Target, a MarR family winged helix-turn-helix transcriptional regulator from Actinomycetes: MTPEQFAQLLALYEDDGLTQQELCDRVRIDQSTMAHTLNRMQRDGLIIRTTDPGDRRRSRYTLTERARQIQDDLTEGARAVNAQALRGIDEEEVRAFMRTLGRVIANLEPGQP
Starting binder, a 77-residue minibinder: GRSPRELARELRDAAIVMLFMPAGLISDPEERRERKREARRIARRHPMEPAYRQAIRIFERTGSIALTLRYLAEALR

Structure prediction before any mutation:
């Protein structure tokens, strides 16, 4: 699964049944790239294309059971690793880190040469 | 080659993505929500490169630093 396919799966995992245009708006890529990715995902059994009941000229895309299970397994495993990595970091340390990040962002605001 | 301006933008975008990552360690739910809202406001104010915006979405869906970094590594090659 490529990073582009991963991005589309996450969009559908959040809001299933999106059109190609809605996916493009959500993921911020062009129509031809999206069409190519969706065709591959359909061939790979990750999504199903159905006719939009409100507009027969459009298709809507939904995740297959297989795609949902893949996303669930990756998310669960990754969440566990993330929790292990962050174990023992106290809340004040988290707040200080976020303050520092905010200062870094502010120092790099647009208008710099 | 990479200019100083391009490096600054890349660092800024990466820092914005990182704002989303530690908020889950805050135990107070109202504070967690407020910090996520602030991070989203900051992200909307900047013309971020698409890969970094997508990294935010990946993190918000998965809660995973590792998956987010894997996505960025592949998308930025």
């Amino acid at each position: 699964m490529t990073p582009e396919q991963f991005a589309q799966l996450l969009a559908l995992y959040e809001d299933d049944g999106l059109t190609q245009q809605e996916l493009c708006d959500r993921v911020r890529i062009d129509q031809s790239t999206m069409a190519h990715t969706l065709n591959r995902m359909q061939r790979d059994g990750l999504i199903i294309r159905t006719t939009d009941p409100g507009d027969r000229r459009r298709s809507r895309y939904t995740l297959t059971e297989r795609a949902r299970q893949i996303q669930d397994d990756l998310t669960e495993g990754a969440r566990a690793v993330n929790a292990q990595a962050l174990r023992g970091i106290d809340e004040e340390e988290v707040r200080a880190f976020m303050r520092t990040l905010g200062r870094v962002i502010a120092n790099l605001e647009p208008g710099q040469p | 080659g990479r200019s100083p301006r391009e490096l600054a933008r890349e660092l800024r975008d990466a820092a914005i993505v990182m704002l989303f990552m530690p908020a889950g360690l805050i135990s107070d739910p109202e504070e967690r929500r407020e910090r996520k809202r602030e991070a989203r406001r900051i992200a909307r104010r900047h013309p971020m490169e698409p890969a970094y915006r997508q990294a935010i979405r990946i993190f918000e869906r998965t809660g995973s630093i590792a998956l987010t970094l894997r996505y960025l590594a592949e998308a930025l090659r």

Regulators of this family bind DNA and switch genes on or off. All structures and outcomes here come from computation, not from the bench, and any of them may be wrong.

The site on the target is mostly helical. One greasy stretch runs through the target's L86, V94, F97, M98, L101, I105 and L108, and helix 1 of the binder lies along it. A second patch, made by the target's F6, L10, L74 and A78, faces binder helices 3 and 4. Charged target residues sit around both: E14, E91, R95 and E109. The target's N82 offers a polar contact near binder residues 63 and 65.

Each step alters the parent sequence, meaning the best design so far by prediction. Changes are carried forward only when the prediction improves.

## Step 1: L25I and E31Q

Mutant: L25I with E31Q; predicted classification: strongly affinity-reducing against the parent sequence, which stays as it is. In the parent, L25 on helix 1 lies against the target's L86, I89 and V94, while E31 on helix 2 forms a salt bridge with the target's R95. The variant gets no reliable placement, so its new contacts can't be read. One likely factor is that Q31 is uncharged and cannot pair with R95, but the two changes are not separated.

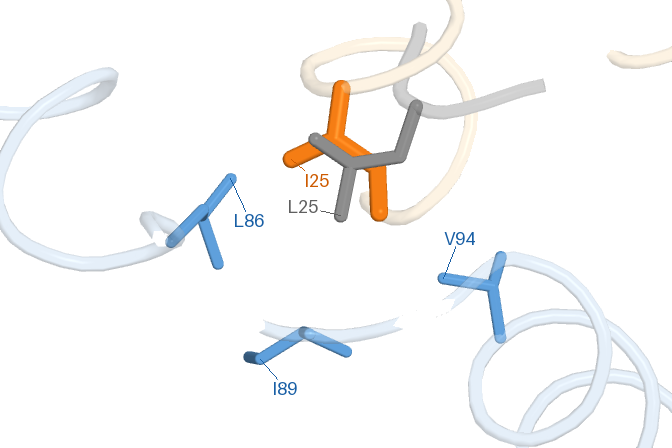
Close-up of L25I, with the old side chain in gray, the new one in orange and target residues L86, I89 and V94 in blue; the variant is laid onto the earlier design's pose. Here and below, any dashes link polar atoms that lie close in one sampled model; the text follows the consensus of the predictions, so the two can differ.

## Step 2: R12F, P22Y, I58V and Y71V

R12F, P22Y, I58V and Y71V together, compared with the parent sequence, are predicted to reduce affinity for the target by a large margin. They are dropped. R12 sits on helix 1 against the target's I105 and L108, and P22, at the far end of that helix, touches V94, F97 and M98. I58 on helix 3 meets the target's F6 and L10, and Y71 on helix 4 meets P3. The model finds no trustworthy pose for the variant. Y22 is much bulkier than proline and may crowd its spot, though any of the four could be at fault.

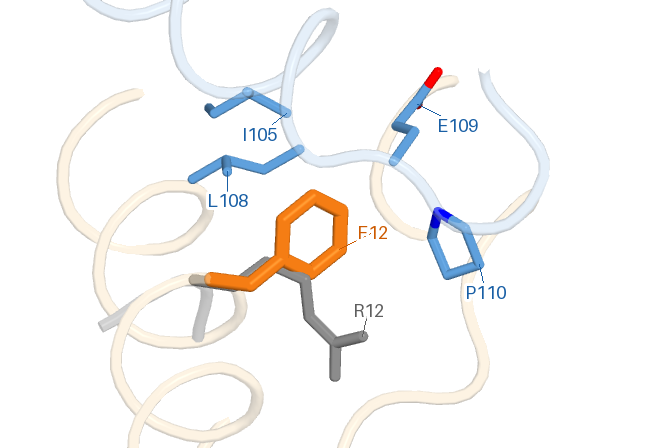
Close-up of R12F, with target residues I105, L108, E109 and P110.

## Step 3: A15Q

Probably, A15Q leaves the binder holding the target far less tightly than the parent sequence does, and the parent stands. A15 is a small residue in the middle of helix 1, resting on the target's I105. This is a single change, so the predicted loss belongs to it. Glutamine is longer and polar, which likely suits neither the space nor the greasy I105. No dependable pose comes back to show where Q15 would go.

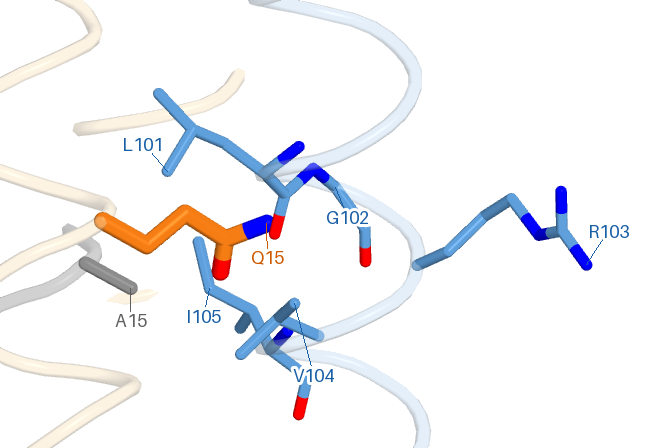
Close-up of A15Q, laid onto the earlier design's pose, with target residues L101, G102, R103, V104 and I105.

## Step 4: T62I

After T62I, the binder is predicted to hold on to the target more tightly than the parent sequence does, and the change is carried forward. T62 on helix 3 makes only faint contact with the target's L10, T75 and R79. I62 settles against the target's F6 and L74 instead. A larger, fully greasy side chain probably suits this greasy patch better. Elsewhere, binder R45 gains a salt bridge with the target's E109, and P22 loses its touch on V94.

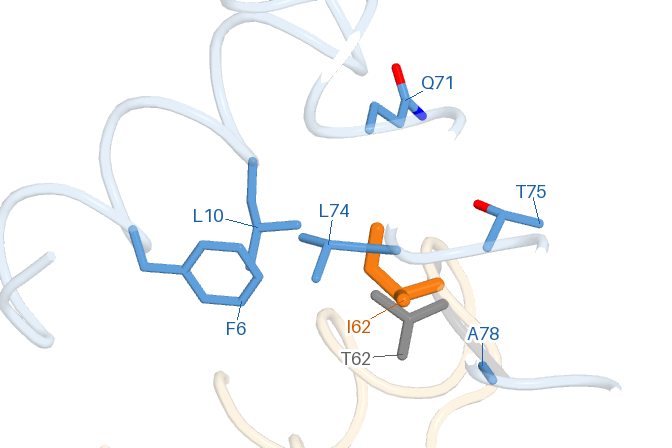
Close-up of T62I, with target residues F6, L10, Q71, L74, T75 and A78.

## Step 5: E31D and I62N

Mutant: E31D with I62N; predicted classification: strongly affinity-reducing against the parent sequence, which is kept. E31 holds its salt bridge to the target's R95, and the newly placed I62 sits on F6 and L74. D31 keeps the negative charge on a shorter side chain. N62 puts a polar group where the target is greasy, which may well be costly. The variant's pose is too uncertain to read, and the pair cannot be split.

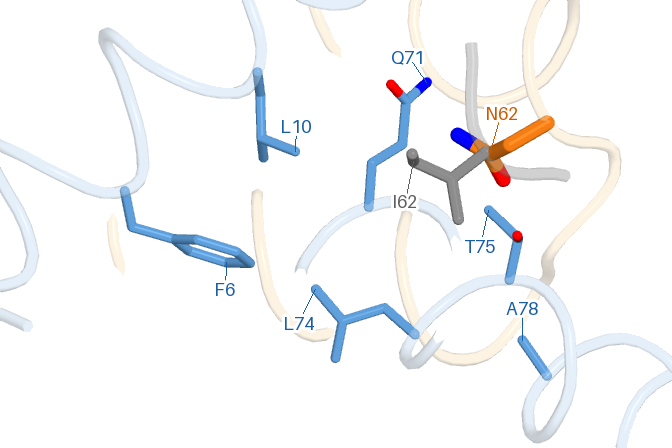
Close-up of I62N, with target residues F6, L10, Q71, L74, T75 and A78.

## Step 6: I26L and R61A

I26L with R61A, compared with the parent sequence, is predicted to enhance affinity for the target, and both changes are carried forward. I26, in the loop after helix 1, touches the target's V94 and R95; L26 keeps both and adds E91. On helix 3, R61 spreads over the target's L10, Y13, E14 and Q71, while A61 keeps Y13 and gains a backbone hydrogen bond to Q71. Some contacts weaken: L25 leaves V94, L67 leaves L74, Y71 leaves P3, and E31 now lies near the like-charged E91. The contacts do not clearly explain the gain, and the two changes share it.

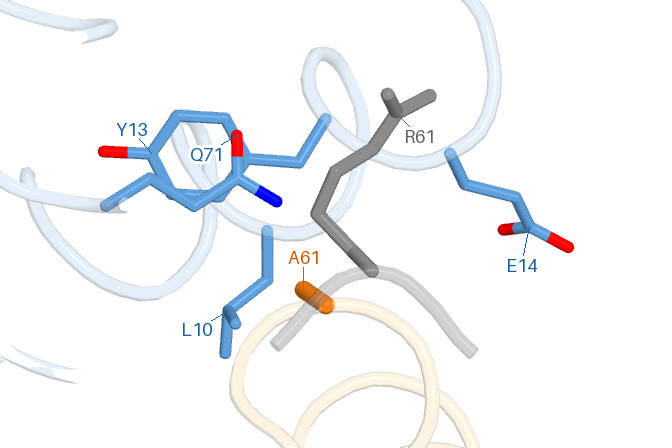
Close-up of R61A, with target residues L10, Y13, E14 and Q71.

## Step 7: I16T, H46F, I58L and G63E

Probably, I16T, H46F, I58L and G63E together leave the binder holding the target less tightly than the parent sequence does, and they are set aside. I16 on helix 1 rests against the target's I105, and T16 hardly reaches it. F46 gives up a hydrogen bond to E109 and contact with P110 for contact with I105 and E109. L58 touches F6 as well as L10, and E63 adds a salt bridge to R79 while keeping its backbone hydrogen bond to N82. Binder R12 loses its salt bridge with E109. Threonine's smaller, more polar side chain is a plausible weak point, but the group hides which change matters.

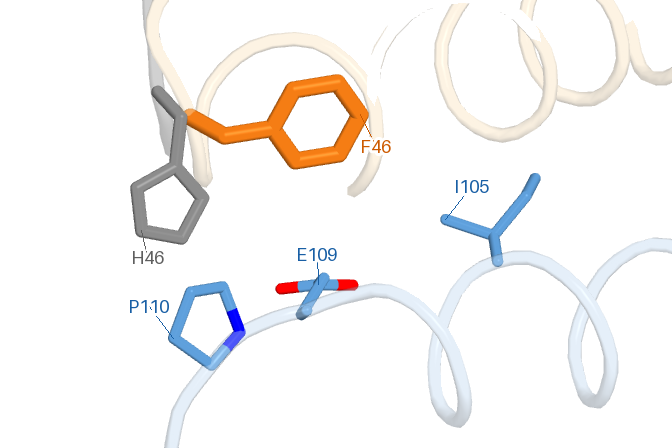
Close-up of H46F, with target residues I105, E109 and P110.

## Step 8: H46F

After H46F, the binder is predicted to hold on to the target about as tightly as the parent sequence does, so the parent is unchanged. H46 lies in a loop, with a hydrogen bond to the target's E109 and contact with P110. F46 swaps these for I105 and the side of E109. Binder R12 again loses its salt bridge with E109, while L25 regains V94. The greasy contact with I105 may offset the polar ones given up. Alone, then, this change does not account for the loss in step 7.

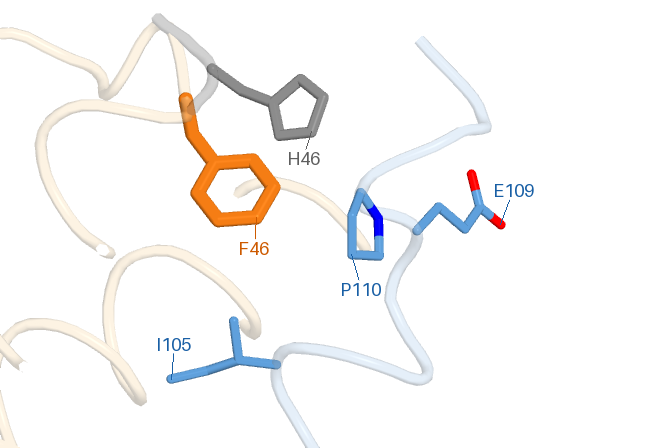
Close-up of H46F as a single change, with target residues I105, E109 and P110.

## Step 9: P22G, R35E, I58V and I65Q

Mutant: P22G, R35E, I58V and I65Q; predicted classification: affinity-neutral against the parent sequence, which remains. G22 has only slight contact with the target's V94 and M98, where P22 covers F97 and M98. V58 has a weaker hold on L10 than I58. Q65 on helix 4 makes a hydrogen bond to N82 in place of I65's packing and backbone hydrogen bond, and G63 loses its own backbone bond to N82. On helix 2, R35 sits near the target's R95, positive against positive; E35 removes that repulsion and still touches M98, which may balance the losses.

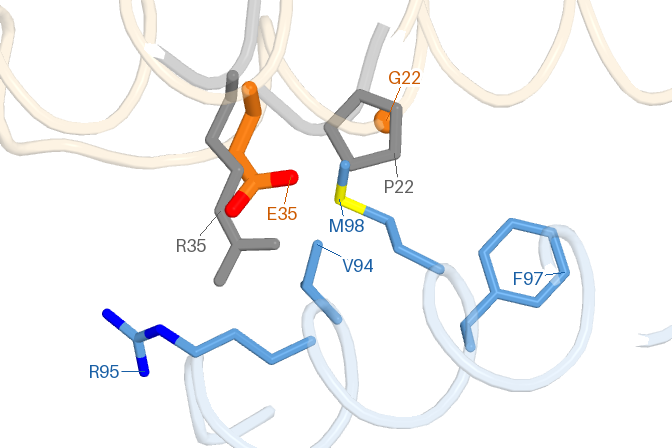
Close-up of P22G and R35E, with target residues V94, R95, F97 and M98.

## Step 10: A15V, P22L, R57Y and G63S

A15V, P22L, R57Y and G63S together, compared with the parent sequence, are predicted to reduce affinity for the target by a large margin, and none is kept. A15 rests on the target's I105, P22 on F97 and M98, and G63 makes a backbone hydrogen bond to N82. R57 on helix 3 forms a salt bridge with E14, and its side chain also bonds to the backbone of R26. Tyrosine has no charge to pair with E14, which probably hurts. With no reliable pose, the share of each change stays unknown.

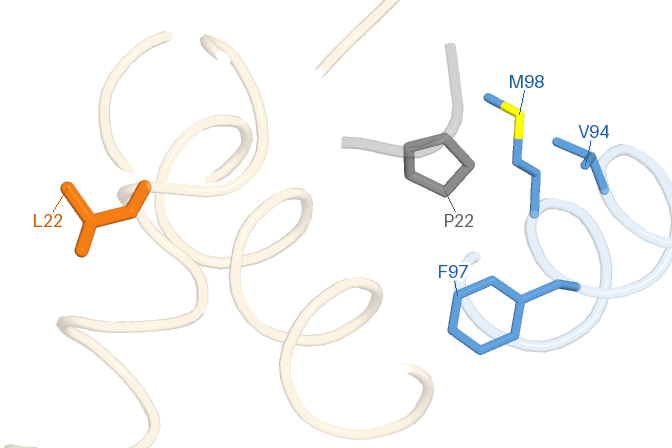
Close-up of P22L, laid onto the earlier design's pose, with target residues V94, F97 and M98.

## Step 11: P22A and L67R

Probably, P22A with L67R leaves the binder holding the target just as tightly as the parent sequence does, and the parent stays. A22 keeps the same two target neighbors as P22, F97 and M98. On helix 4, L67 only grazes the target's F6, and R67 only grazes L74. Binder I42 loses I105, while R35 moves away from the like-charged R95. Small side chains at 22 seem able to cover the same surface.

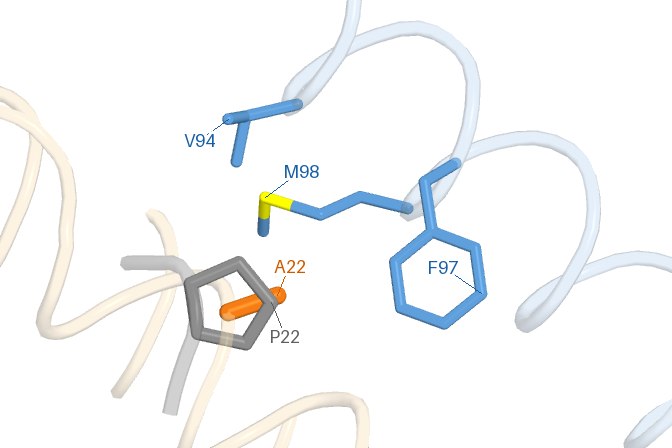
Close-up of P22A from the pair, with target residues V94, F97 and M98.

## Step 12: P22A

After P22A, the binder is predicted to hold on to the target about as tightly as the parent sequence does; the parent is unchanged. Alone, A22 again meets the target's F97 and M98, as P22 does. The side effects are mixed: R35 moves off R95, R32 comes near the like-charged R79, I42 loses I105, and I65 loses its backbone hydrogen bond to N82. Alanine and proline are both small and nonpolar, which fits the even result.

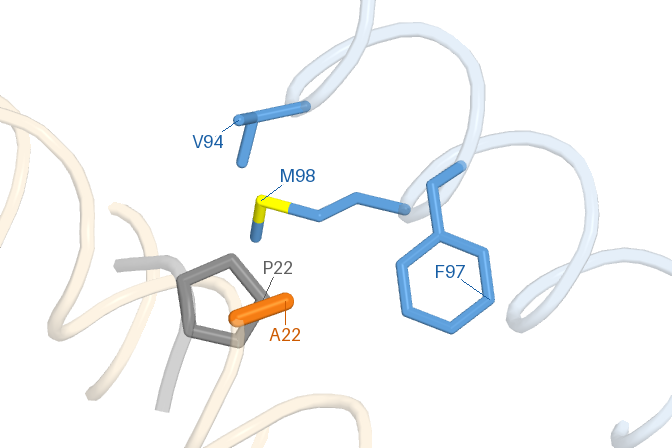
Close-up of P22A as a single change, with target residues V94, F97 and M98.

## Step 13: I16W

Mutant: I16W; predicted classification: strongly affinity-reducing against the parent sequence, which stays. W16 still lies on the target's I105, as I16 does. Some contacts even look better: P22 reaches V94, R44 forms a salt bridge with E14, R40 touches E14, and the like-charge approaches of E31 to E91 and R35 to R95 disappear. Only I42's contact with I105 is lost. The contacts therefore do not explain the large drop. Tryptophan's much greater bulk may strain the fit along helix 1.

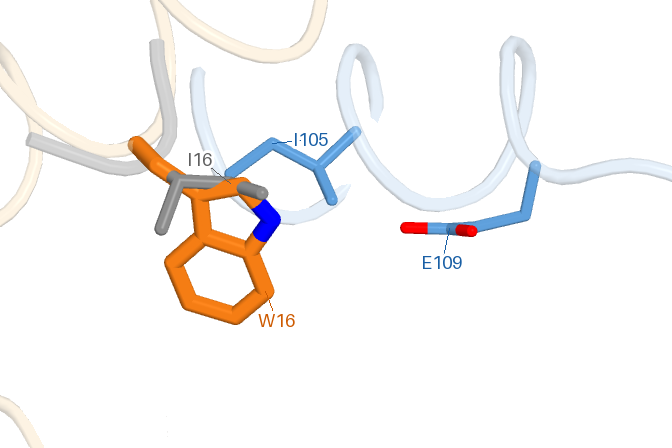
Close-up of I16W, with target residues I105 and E109.

## Step 14: R12Y

R12Y, compared with the parent sequence, is predicted to reduce affinity for the target, so R12 stays. R12 lies against the target's L108 and E109 and forms a salt bridge with E109. Y12 touches more of the target, reaching I105, L108, E109 and P110, and makes a hydrogen bond to E109. Binder I42 loses I105, however, and I58 loses L10. The neutral tyrosine gives up the charge pairing, which may be part of the cost, though in step 8 the same salt bridge goes without a predicted penalty.

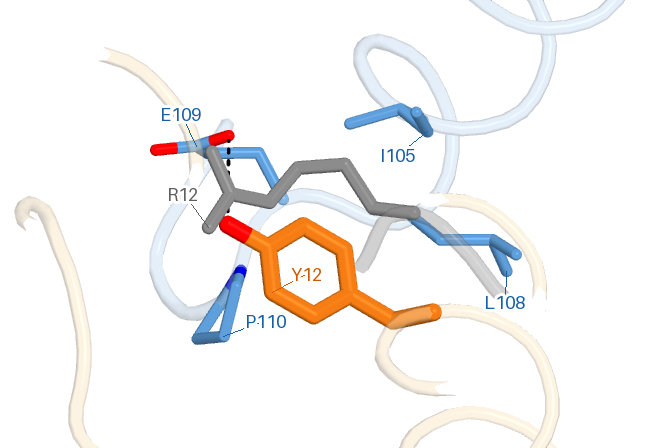
Close-up of R12Y, with target residues I105, L108, E109 and P110.

## Step 15: I16T, M18Y, L26F and L67N

Probably, I16T, M18Y, L26F and L67N together leave the binder holding the target far less tightly than the parent sequence does, and all four are dropped. I16 rests on the target's I105, M18 on L101, and L26 on E91, V94 and R95; L67 only grazes F6. The model cannot place the variant with any certainty. Threonine at 16 is again smaller and more polar against a greasy neighbor, a likely contributor but not an isolated one.

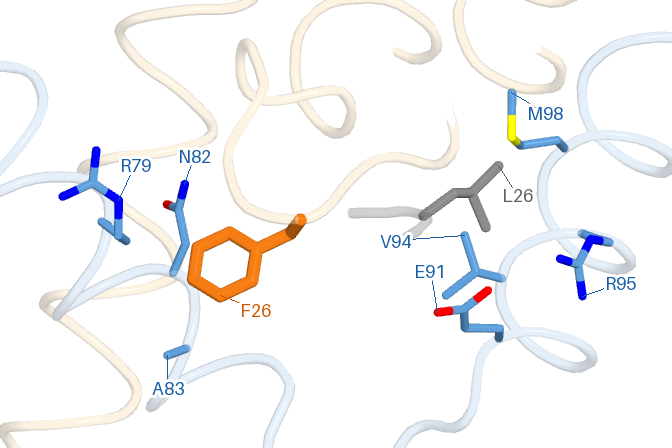
Close-up of L26F, laid onto the earlier design's pose, with target residues R79, N82, A83, E91, V94, R95 and M98.

## Step 16: P22A, L25T, I42L and L67R

After P22A, L25T, I42L and L67R, the binder is predicted to hold on to the target more tightly than the parent sequence does, and all four are carried forward. A22 keeps F97 and M98, T25 keeps L86, and L42 on helix 2 keeps I105. R67 now lies properly against L74, and R35 moves away from R95. P22A is neutral alone and with L67R, so the gain seems to need L25T, I42L or the combination. The contacts barely differ and do not say which.

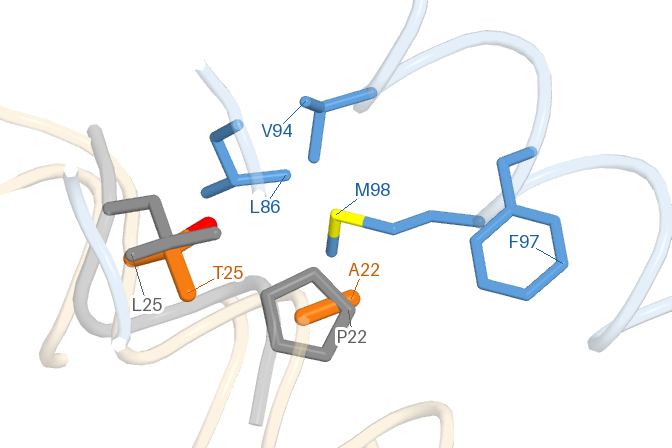
Close-up of P22A and L25T, with target residues L86, V94, F97 and M98.

## Step 17: R37A and H46F

Mutant: R37A with H46F; predicted classification: affinity-neutral against the parent sequence, which is retained. Residue 37 on helix 2 has no lasting contact with the target before or after. F46 trades H46's hydrogen bond to E109 and contact with P110 for packing against E109. R12 loses its salt bridge with E109 while R45 gains one, so the charge pairing is probably made good. L19 loses I105, and L26 loses V94.

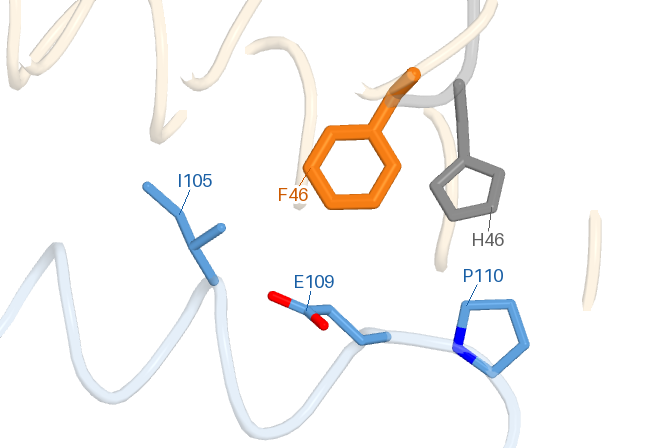
Close-up of H46F, with target residues I105, E109 and P110.

## Step 18: I16L and E31T

I16L with E31T, compared with the parent sequence, is predicted to reduce affinity for the target by a large margin, and neither is kept. I16 lies on the target's I105. E31 bridges to R95, although it also sits near the like-charged E91. L16 is as greasy as isoleucine but differently shaped; T31 has no charge to offer R95, which is the plainer likely cause. The variant has no dependable pose, and the two are not separated.

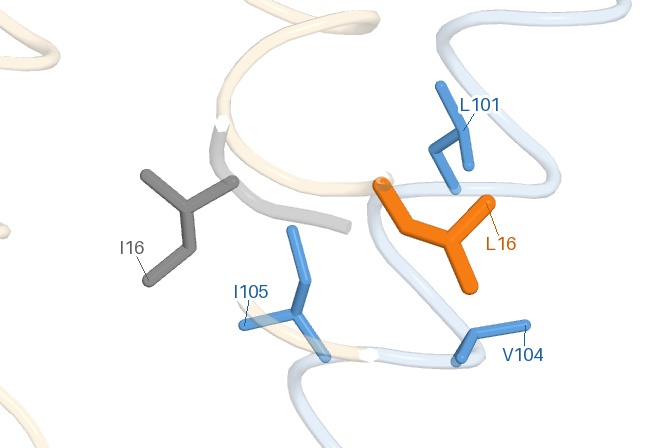
Close-up of I16L, laid onto the earlier design's pose, with target residues L101, V104 and I105.

## Step 19: L42K and I65N

Probably, L42K with I65N leaves the binder holding the target far less tightly than the parent sequence does, and the parent stands. K42 still touches the target's I105. I65 packs against N82 and makes a backbone hydrogen bond to it; N65 has only faint contact with E14. The whole pose shifts: L11 loses L108, A22 loses F97 and L26 loses M98, while T25 and F59 move onto N82. Placing polar side chains at two greasy positions may loosen the fit, but the shares are unknown.

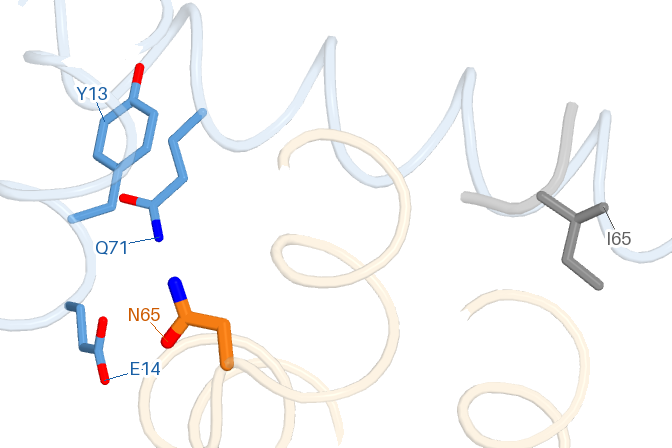
Close-up of I65N, with the old binder laid onto the new pose and target residues Y13, E14 and Q71.

## The design that stands

The overall best is the parent after step 16, carrying P22A, L25T, I26L, I42L, R61A, T62I and L67R. It is predicted to bind far better than the starting binder, with a confident modelled interface.

Final binder: GRSPRELARELRDAAIVMLFMAAGTLSDPEERRERKREARRLARRHPMEPAYRQAIRIFEAIGSIARTLRYLAEALR

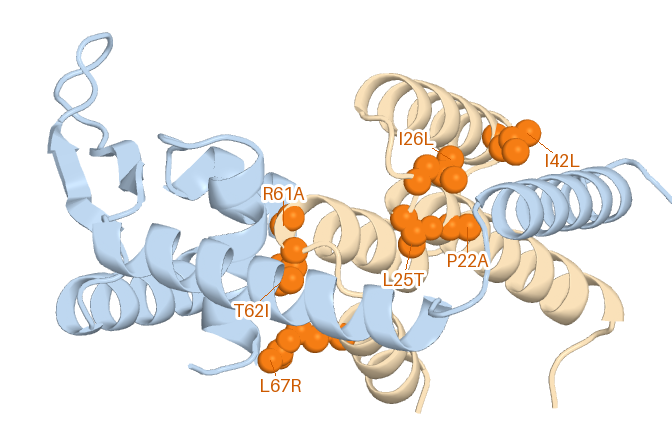
The whole final complex, with the target in pale blue, the binder in pale orange and the side chains that differ from the start as orange spheres.

## What this target wants

The predictions favor a greasy, closely fitted helix 1 along the target's V94 to L108 stretch. Position 15 should stay small: A15Q alone is costly, and A15V sits in a failing group. Position 16 favors isoleucine, since tryptophan alone falls sharply and every group with threonine or leucine there also falls. Position 22 accepts alanine freely and glycine within a neutral group, while the groups with tyrosine or leucine fail.

On helix 3, position 62 has the clearest lesson: isoleucine facing the target's F6 and L74 is predicted to improve on threonine. Leucine at 26 and alanine at 61 are favored as a pair, as are the four changes of step 16 as a set.

Charge matters at the rim. Arginine at 12, near E109, is predicted to be better than tyrosine. Glutamate at 31, facing R95, and arginine at 57, facing E14, are worth keeping, though their replacements were only tried alongside other changes. Position 46 takes histidine or phenylalanine equally well.

What to avoid is bulk at 15 or 16, and probably polar side chains where the target is greasy, as at 62. Near N82, isoleucine at 65 is the safer choice: glutamine appears in a neutral group, asparagine in a failing one.